Client: The target is large ribosomal subunit protein bL17. Where does the antibody Fv sit on it?

Target: MPGTRKLGRDTAHRTAMLRGMVTFLLENGKIETTVTRAKEVRSLTEKLITLAQENNLHNQRMALSFITKEDVTHKLFSEIAPKYADRKGGYTRITKIGPRRGDAAEMAIIELI

Starting design: VH: DVQLQESGPSLVKPSQTLSLTCSVTGDSIDTKVWSWIRKFPGNRLEYMGFVFIEGIKDYNPSLKSRISITRDTSKNQYYLDLNSVTTEDTATYYCANNNLKYWGQGTLVTVSA VL: DIVLTQSPATLSVTPGNSVSLSCRASQSVLNELHWYQQKSHESPRLLIKYASTLMSGIPSRFSGSGSGTDFTLSINSVETEDFGMYFCQQDASDPITFGGGTKLEIK

In silico complex, binder last:
């Protein structure tokens, strides 16, 4: 039925989308998306950067359970997280860039500081 | 500055569910990884599992069919449920943070008819 | 599962003497081996992370060494507050495991 299939599929679809977007942000340093999605990506990305402040195999395996690329996970621990050793949160910035054509969704760039 | 405290029953009957609460102060549980460990009579320690963001959680394979670790960020608490207990589950139960630096005081749970 | 074997099971020592506690892993844990002290009626206390990194607030008479499969916790000039249980713990491979412990007691 639509409700049951939609709930299960929509949840898995949303989770896969967020994993992909967080992986892309960590890989490329910035991503363009909707404001709503940027806030969700910020929350997850910052929690992963905080996790990576302690670099050990256990934390790497935890990050791998979410981040879809192994080399991006290693980059998180070896390159990205050390940049923020003196910060407690606030590792990203969201810049609103106005509505997109078509559906007028409010768009933003989220980027690593 | 992080403090953890276990609470729950000290006596549970065989075949029932052991349910414990860890209350955390001095930090938010939303952004970090939280663990359960138990110590059996005879000084054997067993890592039980953890809970993290977006349903990222993992359990010791020895417990996987019986264990659930959940959290409630509004109460700043996380929970252990262990189903179908036997006398072999008699132990002191500890909550702890990810790197096992901050531990609760521990609570002895006895499983007895 | 990685088995951590601690030896000896019990170590009797006169205060002022030095001791070494052994932890042997069933396969390499690299440097991801940590040491804890647990006194009666207390929670475990993290002493050393990553084989050799002394935690803040831990007396300098404690030190750790080793890598791979063989690890040692050393206590120079044991003091009366050092008596209790000592555990090693690895997180190199899931599940996280602990050693069986060494009891340090007064001779």
């Amino acid at each position: 039925m639509p409700g049951t299939r939609k709930l299960g599929r929509d949840t898995a679809h949303r989770t896969a989308m967020l994993r992909g977007m967080v992986t892309f942000l960590l890989e490329n340093g910035k991503i363009e998306t909707t404001v709503t999605r940027a806030k969700e990506v910020r929350s997850l990305t910052e929690k992963l950067i905080t996790l990576a402040q302690e670099n050990n195999l256990h934390n790497q395996r935890m990050a791998l359970s979410f981040i879809t690329k192994e080399d991006v996970t290693h980059k998180l621990f070896s390159e990205i997280a050390p940049k923020y050793a003196d910060r407690k949160g606030g590792y990203t910035r969201i810049t609103k860039i106005g509505p997109r054509r078509g559906d007028a969704a409010e768009m933003a760039i989220i980027e690593l500081i | 500055d992080v403090q953890l405290q276990e609470s729950g029953p000290s006596l549970v009957k065989p075949s029932q569910t052991l349910s414990l609460t860890c209350s955390v102060t001095g930090d938010s549980i939303d952004t970090k990884v939280w663990s359960w460990i138990r110590k059996f009579p005879g000084n054997r320690l067993e890592y039980m599992g953890f809970v993290f963001i977006e349903g990222i959680k993992d359990y010791n394979p020895s417990l996987k069919s019986r264990i659930s670790i959940t959290r409630d960020t509004s109460k700043n608490q996380y929970y252990l449920d262990l189903n179908s207990v036997t006398t072999e589950d008699t132990a002191t139960y500890y909550c702890a943070n990810n790197n096992l630096k901050y531990w609760g005081q521990g609570t002895l749970v006895t499983v007895s008819a | 599962d990685i088995v951590l074997t601690q030896s000896p099971a019990t170590l009797s020592v006169t205060p002022g003497n030095s001791v070494s506690l052994s932890c042997r892993a069933s396969q390499s844990v690299l440097n991801e081996l940590h040491w804890y002290q647990q006194k009666s009626h207390e929670s475990p206390r993290l002493l050393i992370k990553y084989a050799s990194t002394l935690m803040s607030g831990i007396p300098s008479r404690f030190s750790g060494s080793g890598s791979g499969t063989d690890f040692t916790l050393s206590i120079n000039s044991v003091e009366t507050e050092d008596f209790g249980m000592y555990f090693c713990q690895q997180d190199a491979s899931d599940p996280i495991t602990f050693g069986g412990g060494t009891k340090l007691e007064i001779k």

Consultant: It covers a mostly helical surface including target Leu44, Lys47, His58, Arg61, Met62 and Phe66, plus the loop from Glu54 to Asn56. Numbering is sequential along each chain, not by an antibody scheme. All structures and binding effects here are computed rather than measured, and may be mistaken.

Client: What does heavy-chain Ile56 to Ser do, in CDR-H2?

Consultant: It is expected to hurt greatly. Ile56 rests against target Phe66, and with serine the complex has no reliable pose. A small polar group probably cannot cover that aromatic ring. The starting design remains the running best.

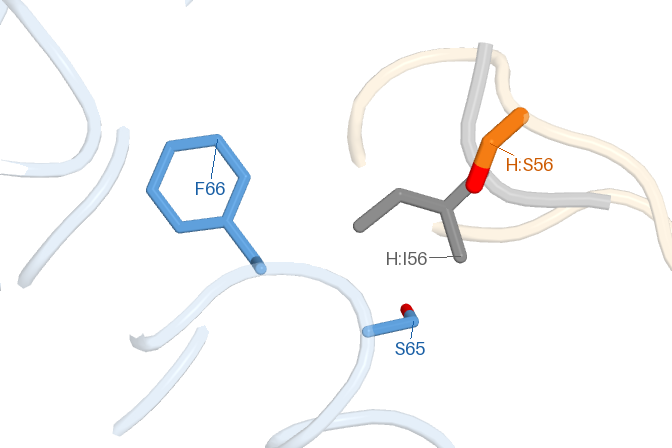
Heavy-chain Ile56 to Ser, overlaid on the earlier pose, with the old side chain gray, the new one orange, and target Ser65 and Phe66 blue. Dashes in these pictures mark polar contacts in a single prediction; the text counts only contacts that most of the models share.

Client: And heavy-chain Phe50 to Leu with light-chain Ala92 to Arg?

Consultant: That variant is expected to be a much weaker binder. Phe50 in CDR-H2 lies against target His58 and Met62, while the Ala92 backbone in CDR-L3 hydrogen-bonds to target Arg61. The new pose is uncertain. Lost aromatic packing or repulsion between arginines could be responsible.

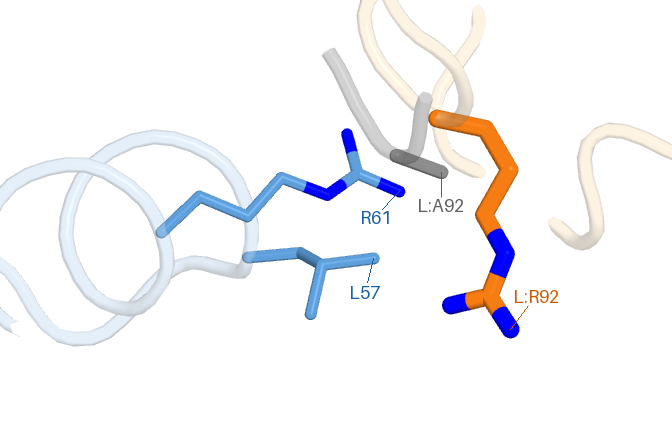
Light-chain Ala92 to Arg, with target Leu57 and Arg61.

Client: What about light-chain Lys49 to Arg, in the framework?

Consultant: This is expected to help, and it becomes the running best. Both residues form a salt bridge with target Glu54, so the contacts alone don't explain the gain. Arginine's broad, flat charged group may meet the carboxylate more favorably.

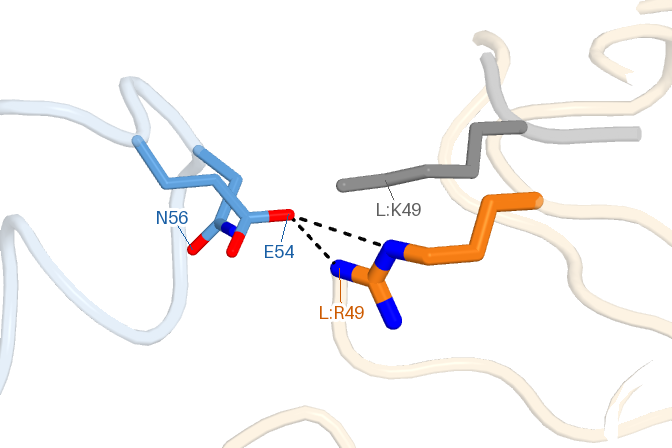
Light-chain Lys49 to Arg, with target Glu54 and Asn56.

Client: How does heavy-chain Ile53 to Met fare?

Consultant: It is expected to give a stronger binder and is carried forward. This CDR-H2 position keeps its packing against target Leu44, Lys47 and Leu48, and now reaches Phe66 too. The longer, flexible methionine probably fills this largely hydrophobic patch better.

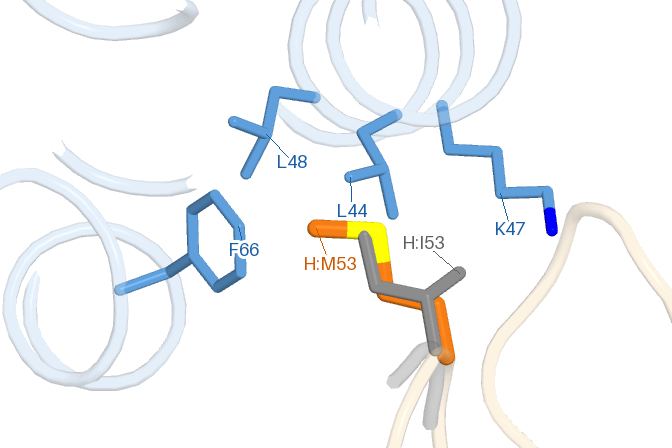
Heavy-chain Ile53 to Met, with target Leu44, Lys47, Leu48 and Phe66.

Client: What of light-chain Asp91 to Met together with Asp94 to Ser, in CDR-L3?

Consultant: The pair is expected to help, so both join the running best. Met91 retains the packing against target His58 and the backbone hydrogen bond to Arg61. Ser94 gives up a salt bridge and only grazes that arginine, while heavy-chain Glu54 gains contact with target Phe66. Methionine may be easier to bury than a charged aspartate, but neither mutation can be credited alone.

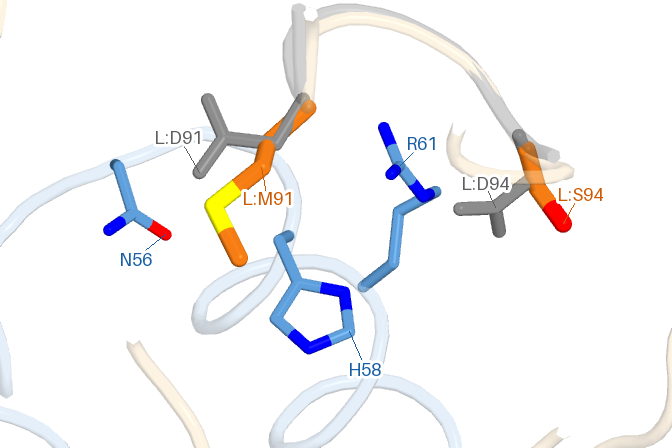
Light-chain Asp91 to Met and Asp94 to Ser, with target Asn56, His58 and Arg61.

Client: And heavy-chain Asp30 to Trp, in CDR-H1?

Consultant: A far weaker binder is expected. Asp30 forms a salt bridge with target Lys47, which tryptophan hardly contacts, and heavy-chain Thr31 loses its packing on that lysine too. Bulk seems a poor substitute for the negative charge.

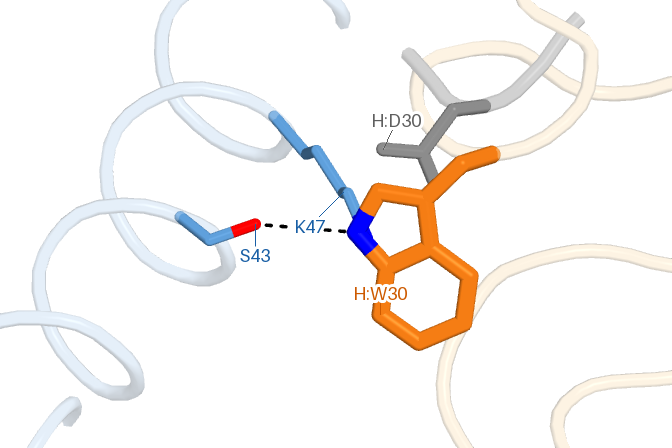
Heavy-chain Asp30 to Trp, with target Ser43 and Lys47.

Client: What about heavy-chain Lys32 to Met, in the same loop?

Consultant: It is expected to hurt. Lys32 only brushes target Thr50, and methionine makes no consistent contact. However, heavy-chain Thr31 and Glu54 lose their packing against target Lys47 and Phe66 respectively, so the lysine may help position the loops.

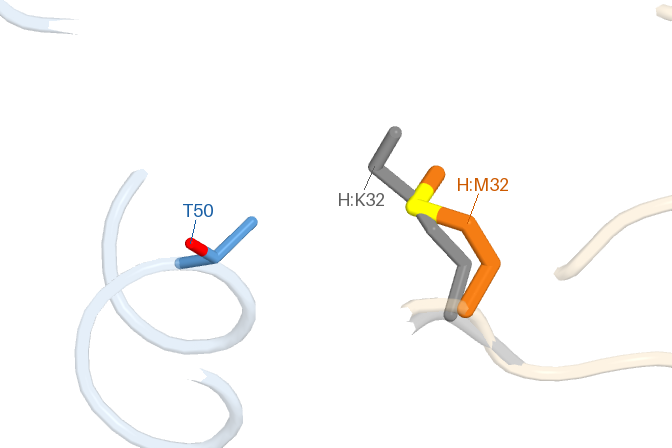
Heavy-chain Lys32 to Met, with target Thr50.

Client: How about heavy-chain Glu54 to Pro?

Consultant: This variant is expected to be a weaker binder. The CDR-H2 glutamate lies against target Leu44 and Phe66, which proline scarcely reaches. Heavy-chain Ile56 picks up target Met62, but heavy-chain Thr31 loses target Lys47. Proline may be too short, or may constrain the loop awkwardly.

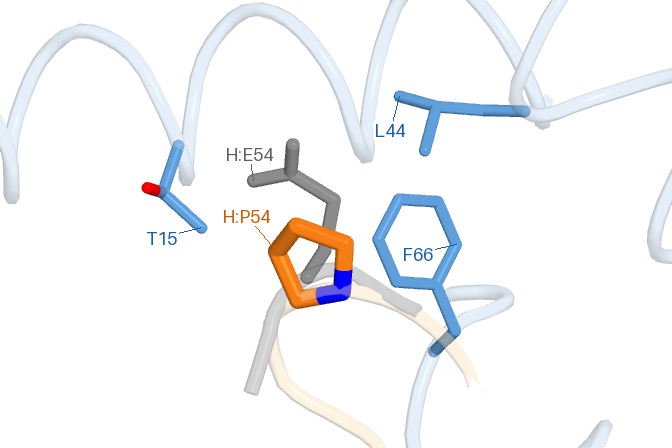
Heavy-chain Glu54 to Pro, with target Thr15, Leu44 and Phe66.

Client: And heavy-chain Phe50 to Pro with light-chain Tyr50 to Arg?

Consultant: Together they are expected to hurt badly. Proline keeps target Met62 but loses His58. The CDR-L2 tyrosine packs against and hydrogen-bonds to target Glu54 and Asn56, whereas arginine merely skims Asn55. Light-chain Ser94 gains target Arg61, but heavy-chain Glu54 loses its packing and light-chain Glu32 its hydrogen bond. Both rings plausibly matter, though their shares are unknown.

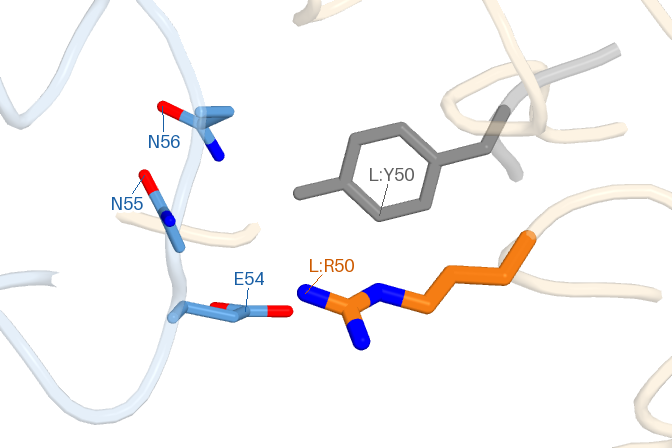
Light-chain Tyr50 to Arg, with target Glu54, Asn55 and Asn56.

Client: What does heavy-chain Ile56 to Thr do?

Consultant: It is expected to make a much weaker binder. Isoleucine's contact with target Phe66 gives way to an uncertain pose, as with serine. Threonine keeps the branching but is smaller and polar, suggesting that hydrophobic bulk is what counts.

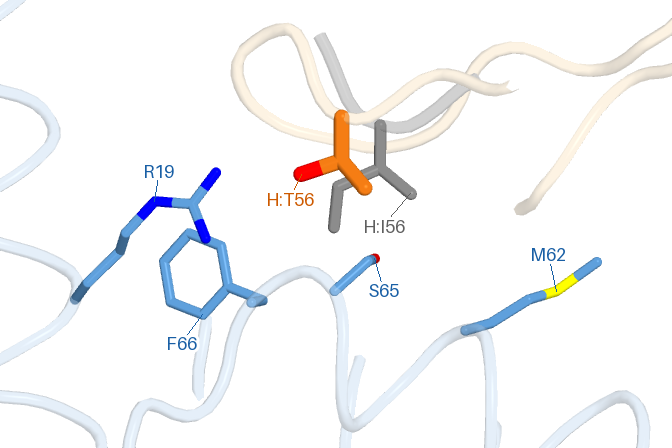
Heavy-chain Ile56 to Thr, with target Arg19, Met62, Ser65 and Phe66.

Client: What about light-chain Glu32 to Asp, in CDR-L1?

Consultant: Binding is expected to stay about the same, and the running best keeps glutamate. Glu32 contacts target Asn56 and Leu57 and hydrogen-bonds to the Leu57 backbone. The shorter aspartate hardly reaches either, so those contacts may contribute little.

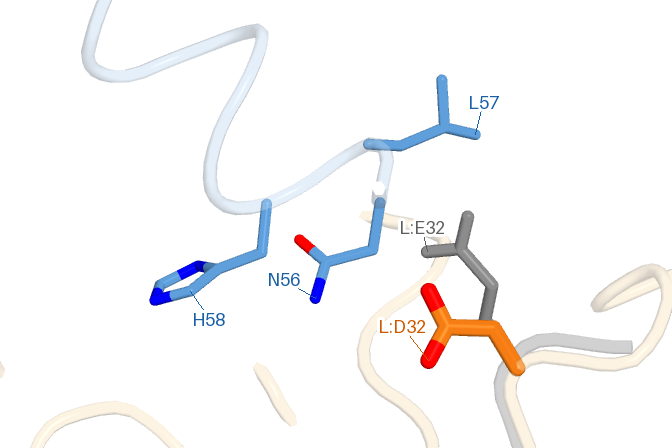
Light-chain Glu32 to Asp, with target Asn56, Leu57 and His58.

Client: And heavy-chain Glu54 to Tyr?

Consultant: That is expected to hurt severely. Glutamate fits against target Leu44 and Phe66, but with tyrosine no dependable pose emerges. A ring might seem suited to those hydrophobic neighbors, yet this and the proline result suggest the spot favors a slender, flexible side chain.

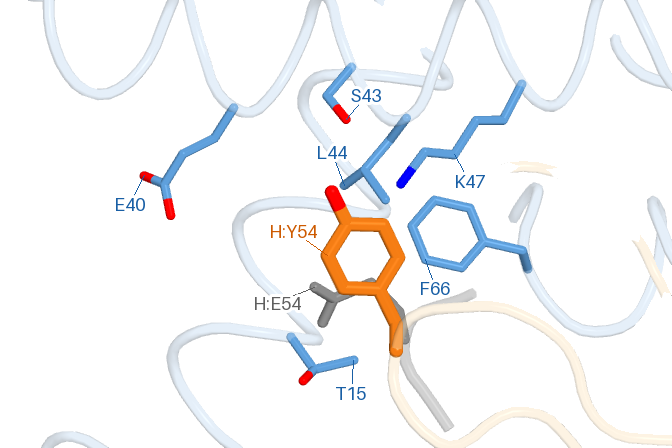
Heavy-chain Glu54 to Tyr, overlaid on the earlier pose, with target residues including Leu44, Lys47 and Phe66.

Client: How does light-chain Ser94 to Gln fare?

Consultant: No real change is expected, so serine stays. Glutamine packs against target Arg61, which serine only grazes. The added contact may be too peripheral to matter.

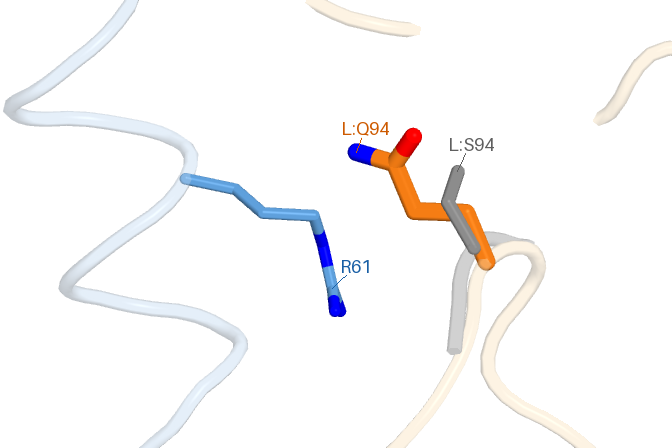
Light-chain Ser94 to Gln, with target Arg61.

Client: What of heavy-chain Asn98 to Trp, in CDR-H3?

Consultant: The variant is expected to be a far weaker binder. Asn98 hydrogen-bonds to target His58 and Asn59, and with tryptophan the antibody cannot be placed confidently. The large ring probably crowds a tight polar site and forfeits those bonds.

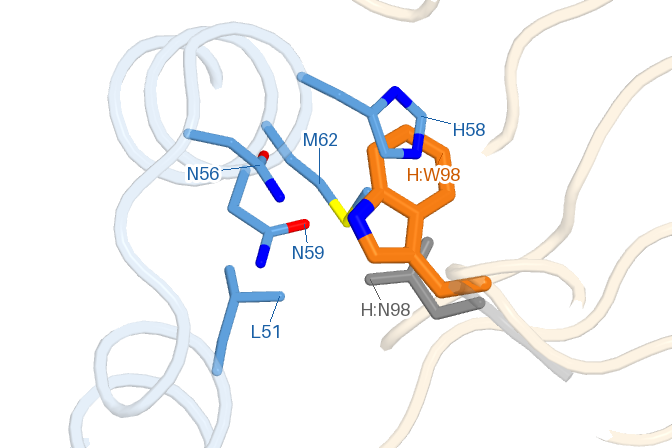
Heavy-chain Asn98 to Trp, overlaid on the earlier pose, with target residues including His58 and Asn59.

Client: And heavy-chain Asn98 to Asp with light-chain Arg49 to Lys?

Consultant: This pair is expected to hurt. Asp98 hydrogen-bonds to and packs against target His58 but loses Asn59, and Lys49 no longer forms the salt bridge to target Glu54. Heavy-chain Thr31 and Glu54 also lose packing. Undoing the earlier arginine gain could explain the result, leaving aspartate's own effect unclear.

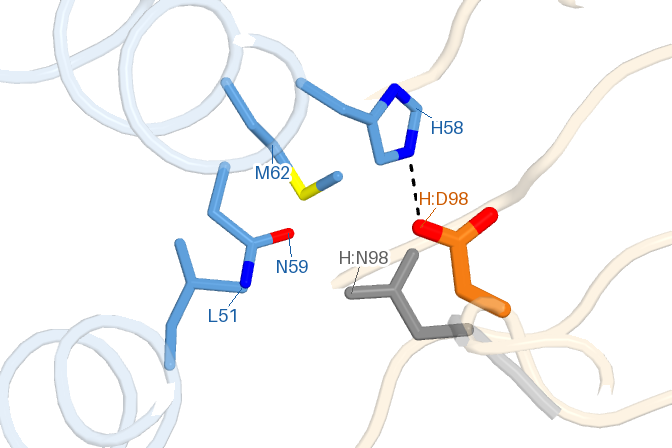
Heavy-chain Asn98 to Asp, with target Leu51, His58, Asn59 and Met62.

Client: What does heavy-chain Phe52 to Gly do?

Consultant: It is expected to hurt a great deal. This CDR-H2 ring sits against target Lys47 and Met62, and without it the pose is unresolved. Glycine removes the packing surface and probably loosens the loop.

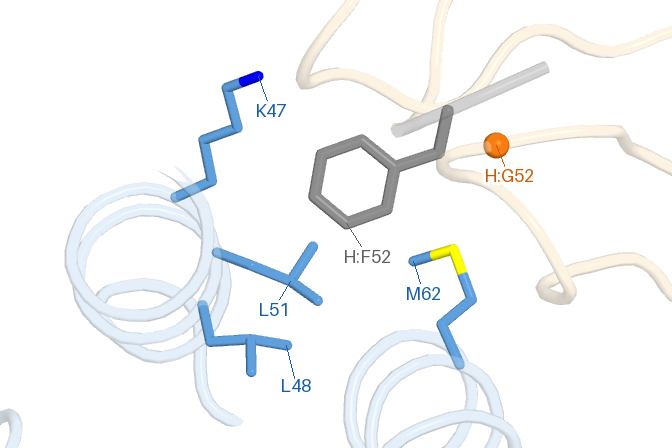
Heavy-chain Phe52 to Gly, with target Lys47, Leu48, Leu51 and Met62.

Client: How about light-chain Ser94 to Tyr?

Consultant: It is expected to be roughly neutral and is not kept. Tyrosine trades serine's faint contact with target Arg61 for packing against His58. As with glutamine, the position appears tolerant.

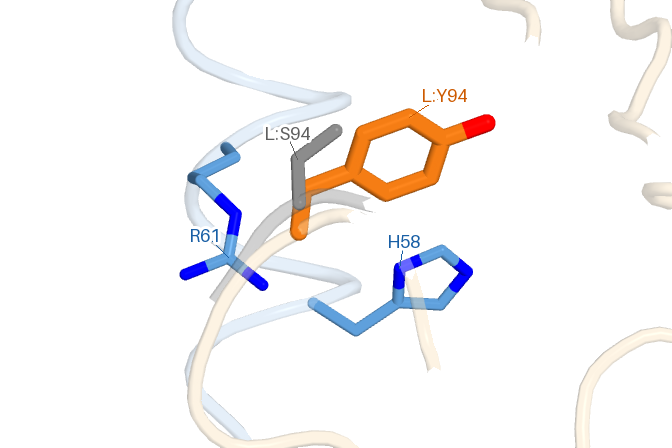
Light-chain Ser94 to Tyr, with target His58 and Arg61.

Client: Which design is best overall?

Consultant: The one combining heavy-chain Ile53 to Met with light-chain Lys49 to Arg, Asp91 to Met and Asp94 to Ser. It is expected to be a much stronger binder than the start, and its interface is confidently predicted.

Final design: VH: DVQLQESGPSLVKPSQTLSLTCSVTGDSIDTKVWSWIRKFPGNRLEYMGFVFMEGIKDYNPSLKSRISITRDTSKNQYYLDLNSVTTEDTATYYCANNNLKYWGQGTLVTVSA VL: DIVLTQSPATLSVTPGNSVSLSCRASQSVLNELHWYQQKSHESPRLLIRYASTLMSGIPSRFSGSGSGTDFTLSINSVETEDFGMYFCQQMASSPITFGGGTKLEIK

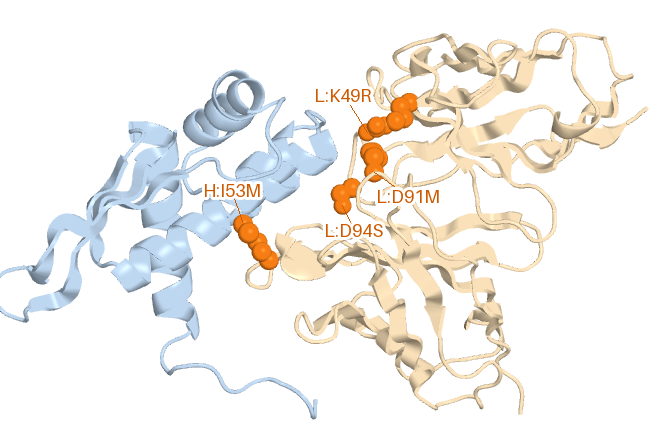
The final complex, with the target pale blue, the binder pale orange and the changed side chains as orange spheres.

Client: So what does this target want from a binder?

Consultant: The predictions favor hydrophobic cover from CDR-H2: heavy-chain Phe50 and Phe52 around target Met62, and heavy-chain Met53 and Ile56 against target Phe66, with the flexible heavy-chain Glu54 alongside.

Around that patch, they favor matched polar partners. Heavy-chain Asp30 pairs with target Lys47, and heavy-chain Asn98 with target His58 and Asn59. Light-chain Arg49 and Tyr50 both engage target Glu54. Light-chain Met91 and Ser94 are favored as a pair, although position 94 also accepts glutamine or tyrosine.

In the heavy chain, the predictions argue against small polar residues at 56, glycine at 52, proline or tyrosine at 54, methionine at 32, and tryptophan at 30 or 98.